The starting design was a 64-residue minibinder directed at a DUF1488 family protein from Rhodospirillales. It lay with its first two helices against a largely helical face of the target. All structures and binding effects described here were predicted by computation, and none was measured.

Target sequence: MPHQKVTAVLLRFLGEAGIYFPDRDAIRFTALSGGDALDCFVTRSALEVIGCSQSDRPAALIARFQQNRALIELAATVKYQRSPAGSVIALEAGDLQDLSQDLTRRLTPSRPGKTFDMEG

Starting binder sequence: MEEVVKEVLRYIELYEKQYPGATLSQMEELVNQLAKLLKNVLDPEIVERVYRRVMDYVRRRFSQ

Co-folded model of the target and the binder:
């Protein structure tokens, strides 16, 4: 029997503007899992994966978070469902890269040294 | 490419379950954001094809 890891849990998000946390160099936002509050963070490096632009100021990071909120919240949900440990969800660049890899996993988005070839 | 479309749609359905009142515009924003993410790992032409297929689905599903 598969071990139960809260993988069926849906998160709700408050939708408030994020807050810059200097110690983490990240934007903090809040999720609710069945009424329990979870601290979520999305780092500068994670935001750069999404938008690929340099953001030097906290206000710019907050704006980028707000512009990509749906994707960031989805990524937080996916990470929580896969690793429901603790009460903190910290999105880093690798988490966004993992999400993009999951989306393309069946293609083996590798470059095996051949073109995408239509099987010709 | 069919597998990528299926995975994107699976995540769109997850988002829809989190926000049952999501509008078409909100769903379109999600599709745009997922396409931007895919551009990091797929050729632009492939991303465009995935985008069109997923956006067509979303627009049909939420146009009622």
């Amino acid at each position: 029997m598969p071990h139960q890891k809260v993988t069926a849990v849906l998160l709700r998000f408050l939708g408030e503007a994020g807050i810059y946390f200097p110690d983490r160099d990240a934007i903090r936002f809040t999720a609710l899992s069945g009424g329990d509050a979870l601290d979520c963070f999305v780092t500068r490096s994670a935001l750069e994966v999404i938008g690929c632009s340099q953001s030097d100021r906290p206000a710019a990071l907050i704006a980028r978070f707000q512009q990509n909120r749906a994707l960031i919240e989805l990524a937080a949900t996916v990470k929580y469902q896969r690793s429901p440990a603790g009460s903190v969800i910290a999105l880093e660049a690798g988490d966004l890269q993992d999400l993009s890899q999951d989306l393309t996993r069946r293609l083996t988005p590798s470059r095996p040294g051949k073109t995408f070839d239509m099987e010709g | 490419m069919e597998e990528v479309v299926k995975e994107v749609l699976r995540y769109i359905e997850l988002y829809e379950k989190q926000y049952p009142g999501a509008t078409l515009s909100q769903m379109e924003e999600l599709v745009n954001q997922l396409a931007k993410l895919l551009k990091n790992v797929l050729d632009p032409e492939i991303v465009e094809r995935v985008y069109r297929r997923v956006m067509d689905y979303v627009r049909r599903r939420f146009s009622q």

On the binder's first helix, Y11 rested against target L74, V78, L99 and L103, while Q18 hydrogen-bonded to target T77. On its second helix, L37 met target L71, L96, L99 and S100, and Q33 hydrogen-bonded to the target backbone. Each new design was made from, and compared with, the best so far, called the reference.

## Design 1: positions 40 and 41

The binder's second helix received two replacements, N to L at position 40 and V to R at position 41. The design was superior by the score and became the reference. L40 exchanged a hydrogen bond to the target's V49 backbone for packing against V49 and S100. R41 kept valine's contact with target S100, reached Q101 and hydrogen-bonded to T104. Arginine's length and polar tip plausibly suited this polar stretch, though either replacement could have supplied the gain.

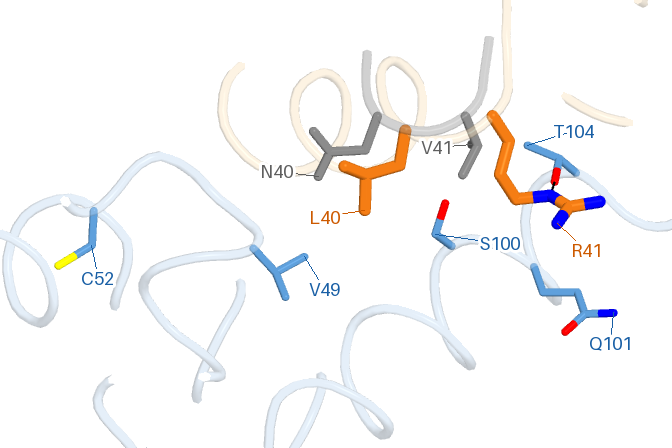
Binder N to L at position 40 and V to R at position 41 near target V49, S100, Q101 and T104, with old side chains gray, new ones orange and target residues blue. Here and below, any dashes link polar atoms that lie close in one sampled model; the text counts only contacts that most of the models share.

## Design 2: positions 19 and 39

Y to K at loop position 19, with K to R at position 39, gave a design superior by the score, and both were carried forward. Tyrosine had hydrogen-bonded to target E73, which lysine only grazed here, although later models showed a salt bridge. Position 39 had no lasting target contact with either residue. Charge complementarity with E73 may have helped.

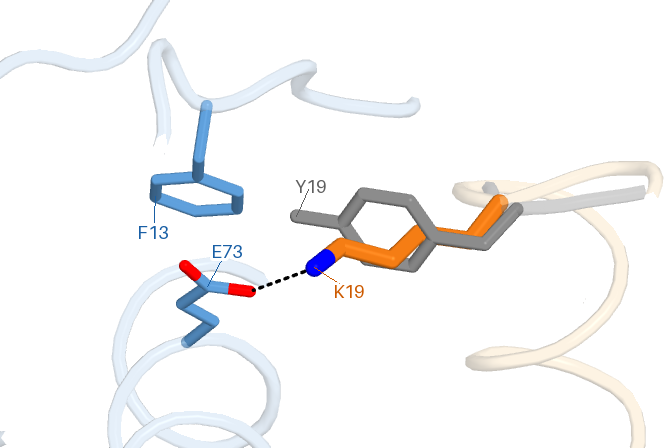
Binder Y to K at position 19, with target F13 and E73.

## Design 3: positions 10, 27 and 46

This design combined R to G at position 10, M to V at position 27 and I to A at position 46, one in each binder helix. It proved superior by the score and became the reference. None of these residues, old or new, held a stable contact with the target, so the contacts left the gain unexplained.

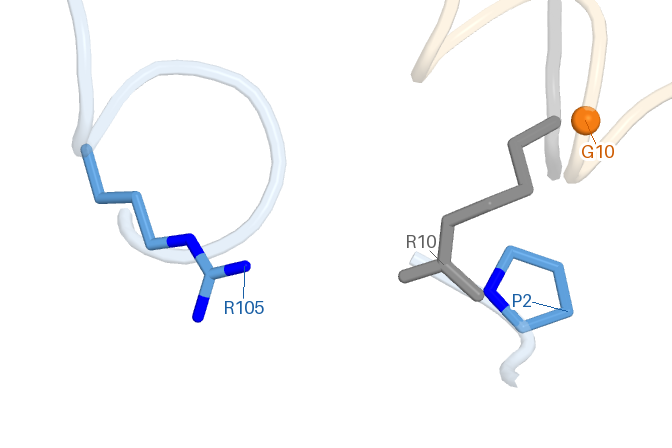
Binder R to G at position 10, with target P2 and R105.

## Design 4: positions 37 and 40

With L to R at position 37 and L to A at position 40, the design was far inferior by the score. The binder's L37 had nestled among target L71, L99, S100 and L103. Arginine found hydrogen bonds to S100 and the V49 backbone but left L99 and L103, while A40 lost an already faint contact. A charge among leucines was probably costly.

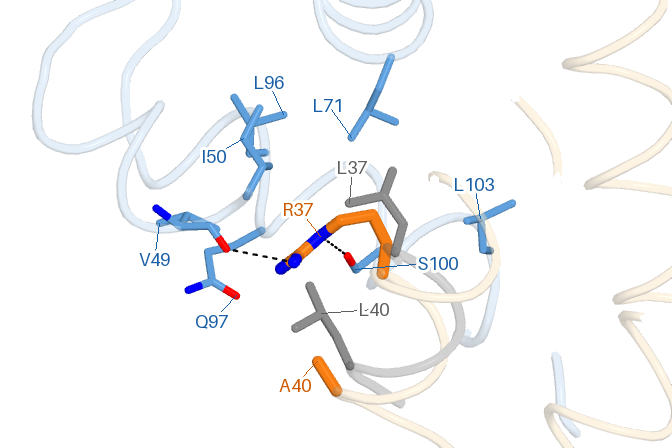
Binder L to R at position 37 and L to A at position 40, with target V49, L71, S100 and L103.

## Design 5: positions 3 and 37

The replacements E to Q at position 3 and L to F at position 37 were together inferior by the score. Binder Q3 lay against target R106 as glutamate had. F37 retained leucine's packing partners and added target L96, but lost the backbone hydrogen bond to S100. Nearby, binder K36 lost its bond to target N68, suggesting that the ring disturbed the second helix's seating.

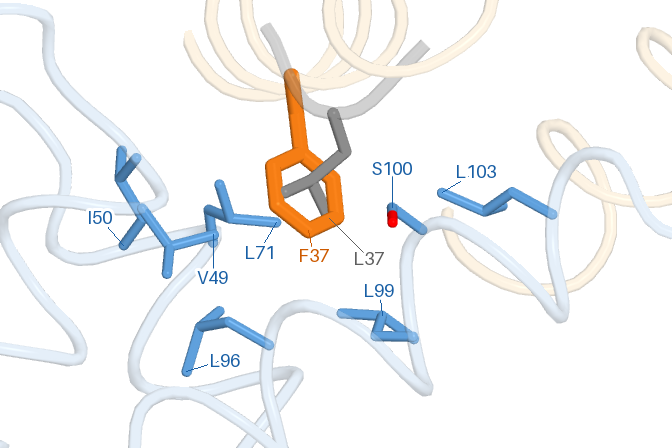
Binder L to F at position 37 among target L71, L96, L99, S100 and L103.

## Design 6: positions 15 and 30

Pairing Y to F at position 15 with L to R at position 30 was far inferior by the score. Both original residues had rested on target A70. F15 kept that contact and added L74, whereas R30 scarcely reached A70, and binder K19 lost its salt bridge to target E73. The small nonpolar alanine presumably made a poor partner for arginine.

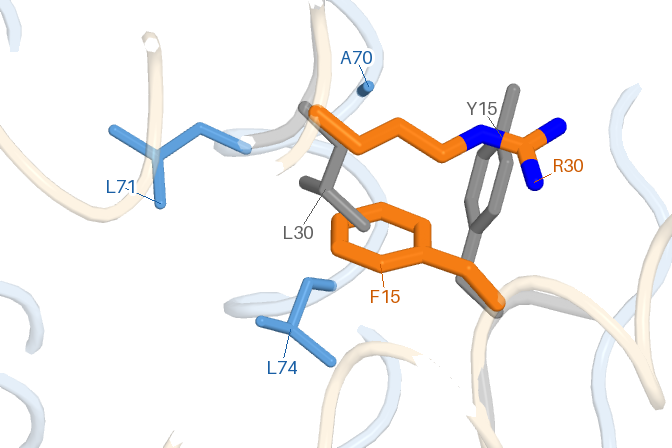
Binder Y to F at position 15 and L to R at position 30, with target A70, L71 and L74.

## Design 7: positions 14 and 42

Next came L to H at position 14 and L to M at loop position 42, and the result was inferior by the score. H14 left target L74 for V6, T7 and a hydrogen bond to the V9 backbone, still touching T77. M42 added target L107 to its contact with T104. The new contacts may not have repaid the loss of leucine packing on L74.

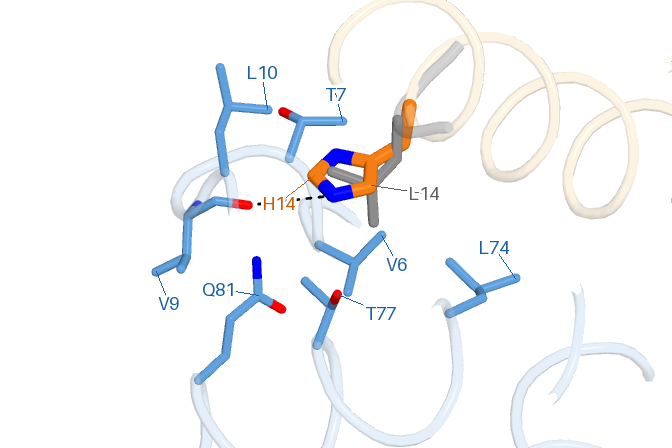
Binder L to H at position 14, with target V6, T7, V9, L74 and T77.

## Design 8: positions 7 and 37

E to A at position 7 and L to Y at position 37 yielded a design far inferior by the score. A7 touched target R106 but gave up glutamate's contacts with M1 and L103. Y37 hydrogen-bonded to the target's L96 backbone and withdrew from L99 and L103. Both replacements thus uncovered L103, a possible source of the loss.

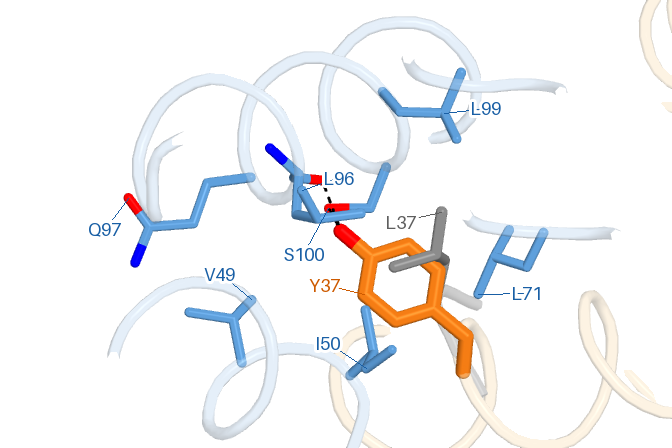
Binder L to Y at position 37, with target I50, L71, L96, L99 and S100.

## Design 9: positions 8 and 37

When V to F at position 8 accompanied L to F at position 37, the design was far inferior by the score. V8 had brushed target L103, while F8 made no lasting contact. F37 gained target I50 and L96 but lost L103 and the backbone bond to S100. The deficit exceeded that of design 5, so the accompanying replacement apparently mattered too.

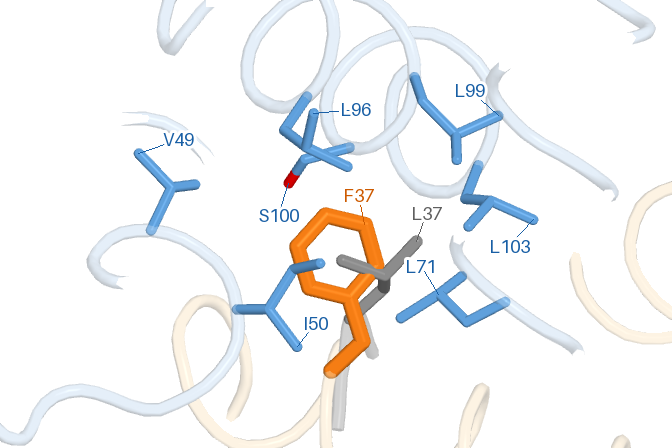
Binder L to F at position 37, with target I50, L71, L96, L99 and L103.

## Design 10: positions 34 and 37

The second helix took L to R at position 34 and L to H at position 37. By the score, this was far inferior. Both leucines had lain against target L71, and without them the binder could not be placed reliably. Polar side chains likely suited this hydrophobic patch poorly.

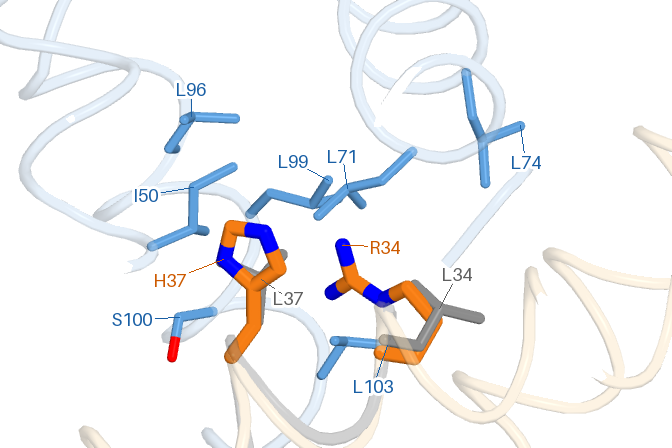
Binder L to R at position 34 and L to H at position 37, overlaid on the earlier design's pose beside target L71, L74, L99 and L103.

## Design 11: positions 36, 37 and 40

K to Q at position 36, L to H at position 37 and L to A at position 40 were jointly far inferior by the score. Q36 lost lysine's hydrogen bond to target N68, and A40 had no stable contact. H37 touched target L71 and L96, bonding to the latter's backbone, but abandoned L99, S100 and L103. Again, a polar bond seemed a poor exchange for nonpolar packing here.

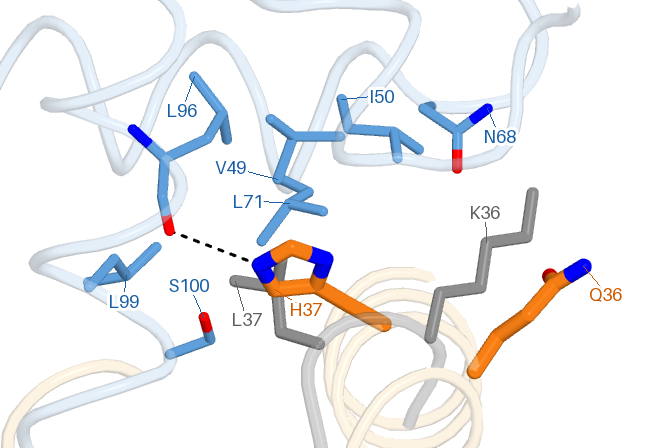
Binder K to Q at position 36 and L to H at position 37, with target N68, L71, L96 and S100.

## Design 12: positions 18 and 33

The design carrying Q to D at position 18 and Q to S at position 33 was inferior by the score. D18 kept the hydrogen bond to target T77 and gained a backbone bond to R12, but lost glutamine's packing on L10, L11 and T77. S33 hydrogen-bonded to target N68 instead of the backbone of Q67, A70 and L71. Both shorter side chains covered less of the target.

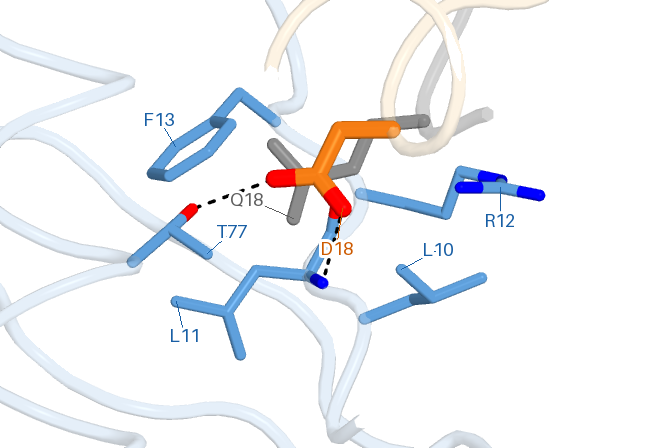
Binder Q to D at position 18, with target L10, L11, R12 and T77.

## Design 13: positions 33 and 36

Combining Q to N at position 33 with K to L at position 36 proved far inferior by the score. N33 still touched target N68 and L71 but, one methylene shorter, made none of glutamine's backbone bonds. L36 could not replace lysine's hydrogen bond to target N68. Losing both polar anchors together may have been decisive.

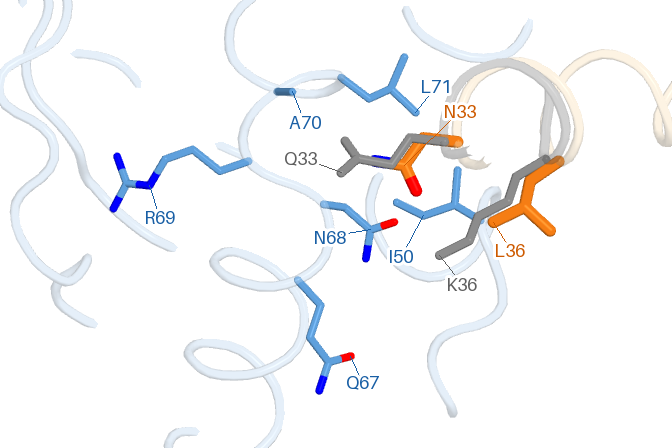
Binder Q to N at position 33 and K to L at position 36, with target Q67, N68, A70 and L71.

## Design 14: positions 37 and 42

Here L to F at position 37 was joined by L to R at position 42, with an outcome far inferior by the score. R42 added a hydrogen bond to target T104 and contact with L107. F37 shifted toward target I50 and L96 and away from L103, as in design 9, consistent with a ring fitting less well than leucine.

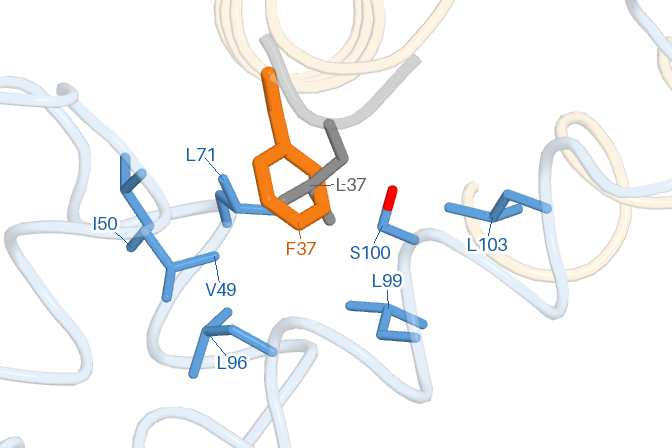
Binder L to F at position 37, with target I50, L71, L96, S100 and L103.

## Design 15: positions 30 and 33

L to K at position 30 and Q to I at position 33 left the design far inferior by the score. No dependable pose emerged. The replacements put a charge where leucine had covered target A70 and removed the amide that had bonded to the neighboring target backbone. Either could have been responsible.

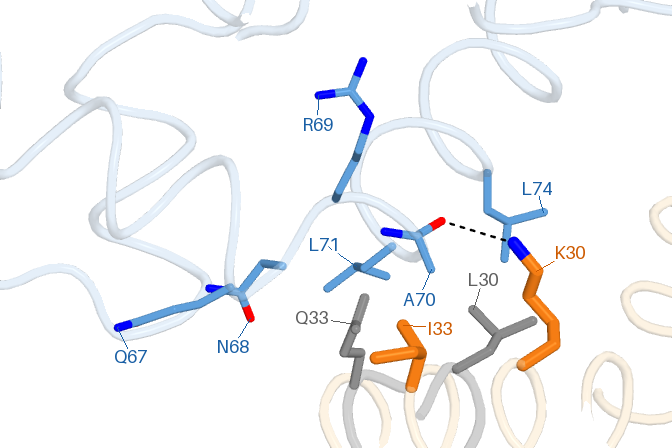
Binder L to K at position 30 and Q to I at position 33, with target Q67, N68, A70 and L71.

## Design 16: positions 4 and 7

With V to M at position 4 and E to K at position 7, the design was about level with the reference by the score, and was not retained. M4 touched target T104 instead of L107. K7 traded a hydrogen bond to the target's M1 backbone for one to the D102 backbone and stayed against L103. A long side chain of either charge appeared to serve there.

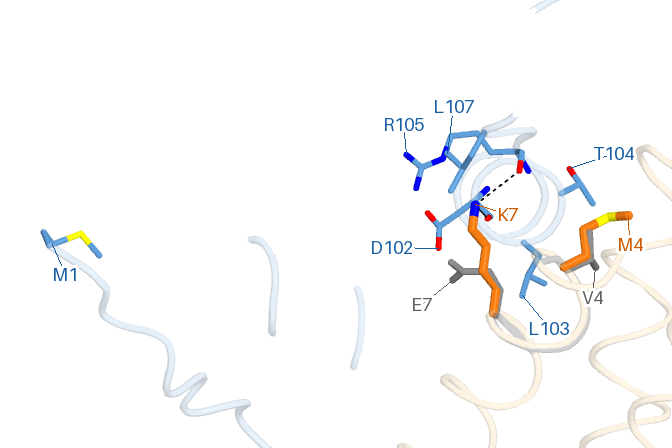
Binder V to M at position 4 and E to K at position 7, with target M1, D102, L103, T104 and L107.

## Design 17: positions 18 and 33

Q to I at position 18 with Q to S at position 33 was roughly equivalent by the score, and the reference stood. I18 gave up glutamine's hydrogen bonds but packed against target F13, L74 and T77, while S33 again bonded to target N68. Since only position 18 distinguished this from design 12, isoleucine was preferable to aspartate in this setting, probably through its packing.

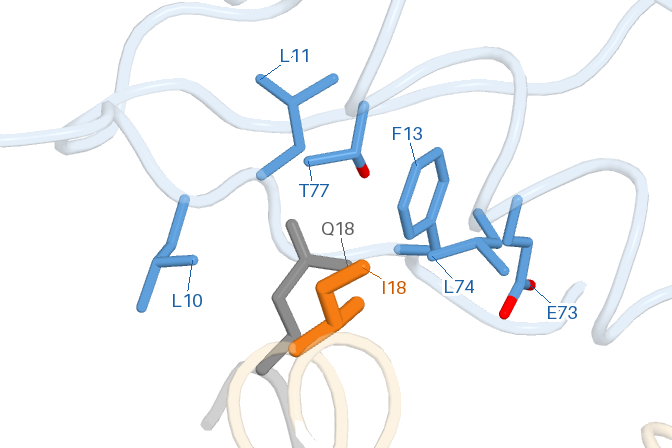
Binder Q to I at position 18, with target F13, L74 and T77.

## Design 18: positions 11 and 33

The pair Y to L at position 11 and Q to A at position 33 was inferior by the score. The binder's tyrosine had spanned target L74, V78, L99 and L103, of which leucine reached only L103. A33 touched target L71 without glutamine's hydrogen bonds. Lost ring coverage was a plausible cause, though not an isolated one.

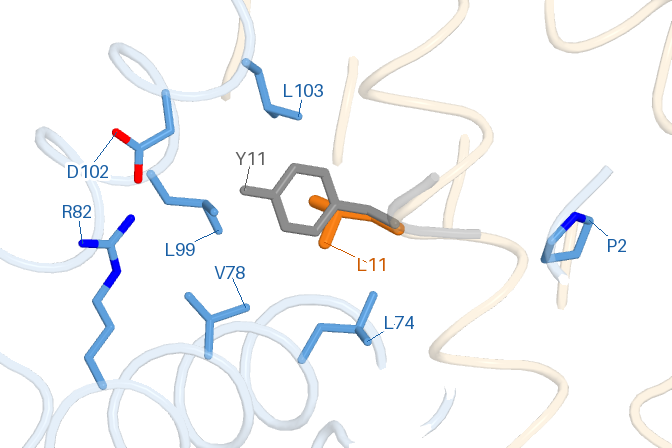
Binder Y to L at position 11, with target L74, V78, L99 and L103.

## Design 19: positions 11, 15 and 18

The first helix received Y to F at position 11, Y to W at position 15 and Q to E at position 18. The design was comparable by the score and did not displace the reference. F11 kept tyrosine's partners and added target D102, so the hydroxyl seemed dispensable. W15 stayed on target A70, bonded to its backbone and reached L74, while E18 reproduced glutamine's contacts.

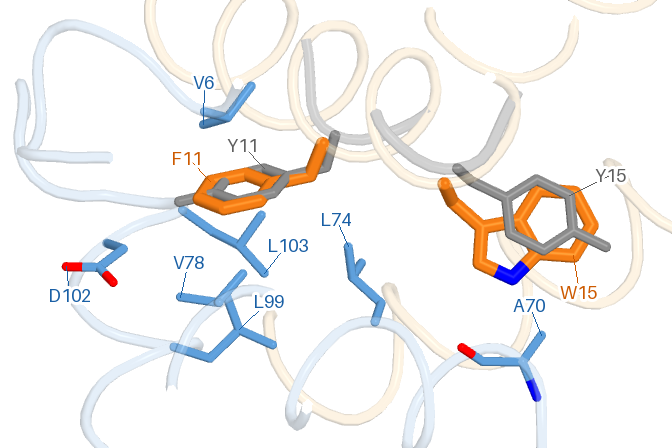
Binder Y to F at position 11 and Y to W at position 15, with target A70, L74, V78, L99 and L103.

## The final design and the target's preferences

Design 3 was the best overall. It carried the replacements of designs 1 to 3, was far superior to the start by the score, and had a confidently predicted interface.

Final binder sequence: MEEVVKEVLGYIELYEKQKPGATLSQVEELVNQLAKLLRLRLDPEAVERVYRRVMDYVRRRFSQ

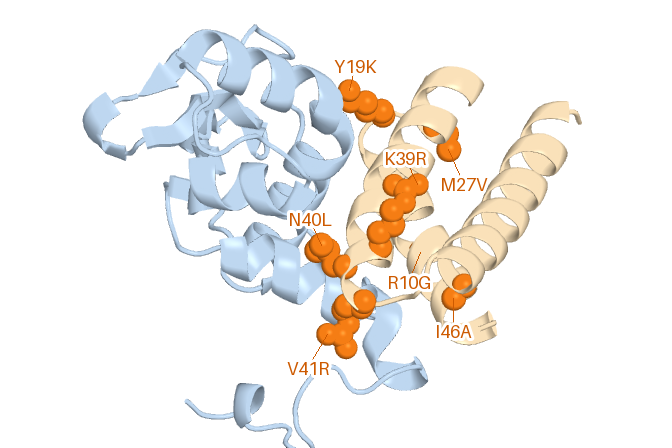
The final complex, with the target pale blue, the binder pale orange and side chains differing from the start as orange spheres.

Because replacements came in groups, preferences at single positions remained inferences. The predictions favored a hydrophobic center, with leucine at binder position 37 against target L71, L99 and L103, and an aromatic ring at position 11 spanning target L74, V78, L99 and L103. Binder leucines at positions 14, 30 and 34 completed the cover over target L74, A70 and L71.

Around that center, the predictions favored binder Q33 bonding to the target backbone, K36 at target N68, K19 near target E73, and L40 with R41 beside target S100 and T104. Serine at position 33 was tolerated in one pairing. Binder position 18 accepted glutamine, glutamate or isoleucine, position 15 tyrosine or tryptophan, and position 7 glutamate or lysine.

The predictions argued against aspartate at position 18, polar or charged residues at positions 14, 30 and 34, and above all against aromatic or polar residues at position 37, where every design that gave up leucine was inferior by the score.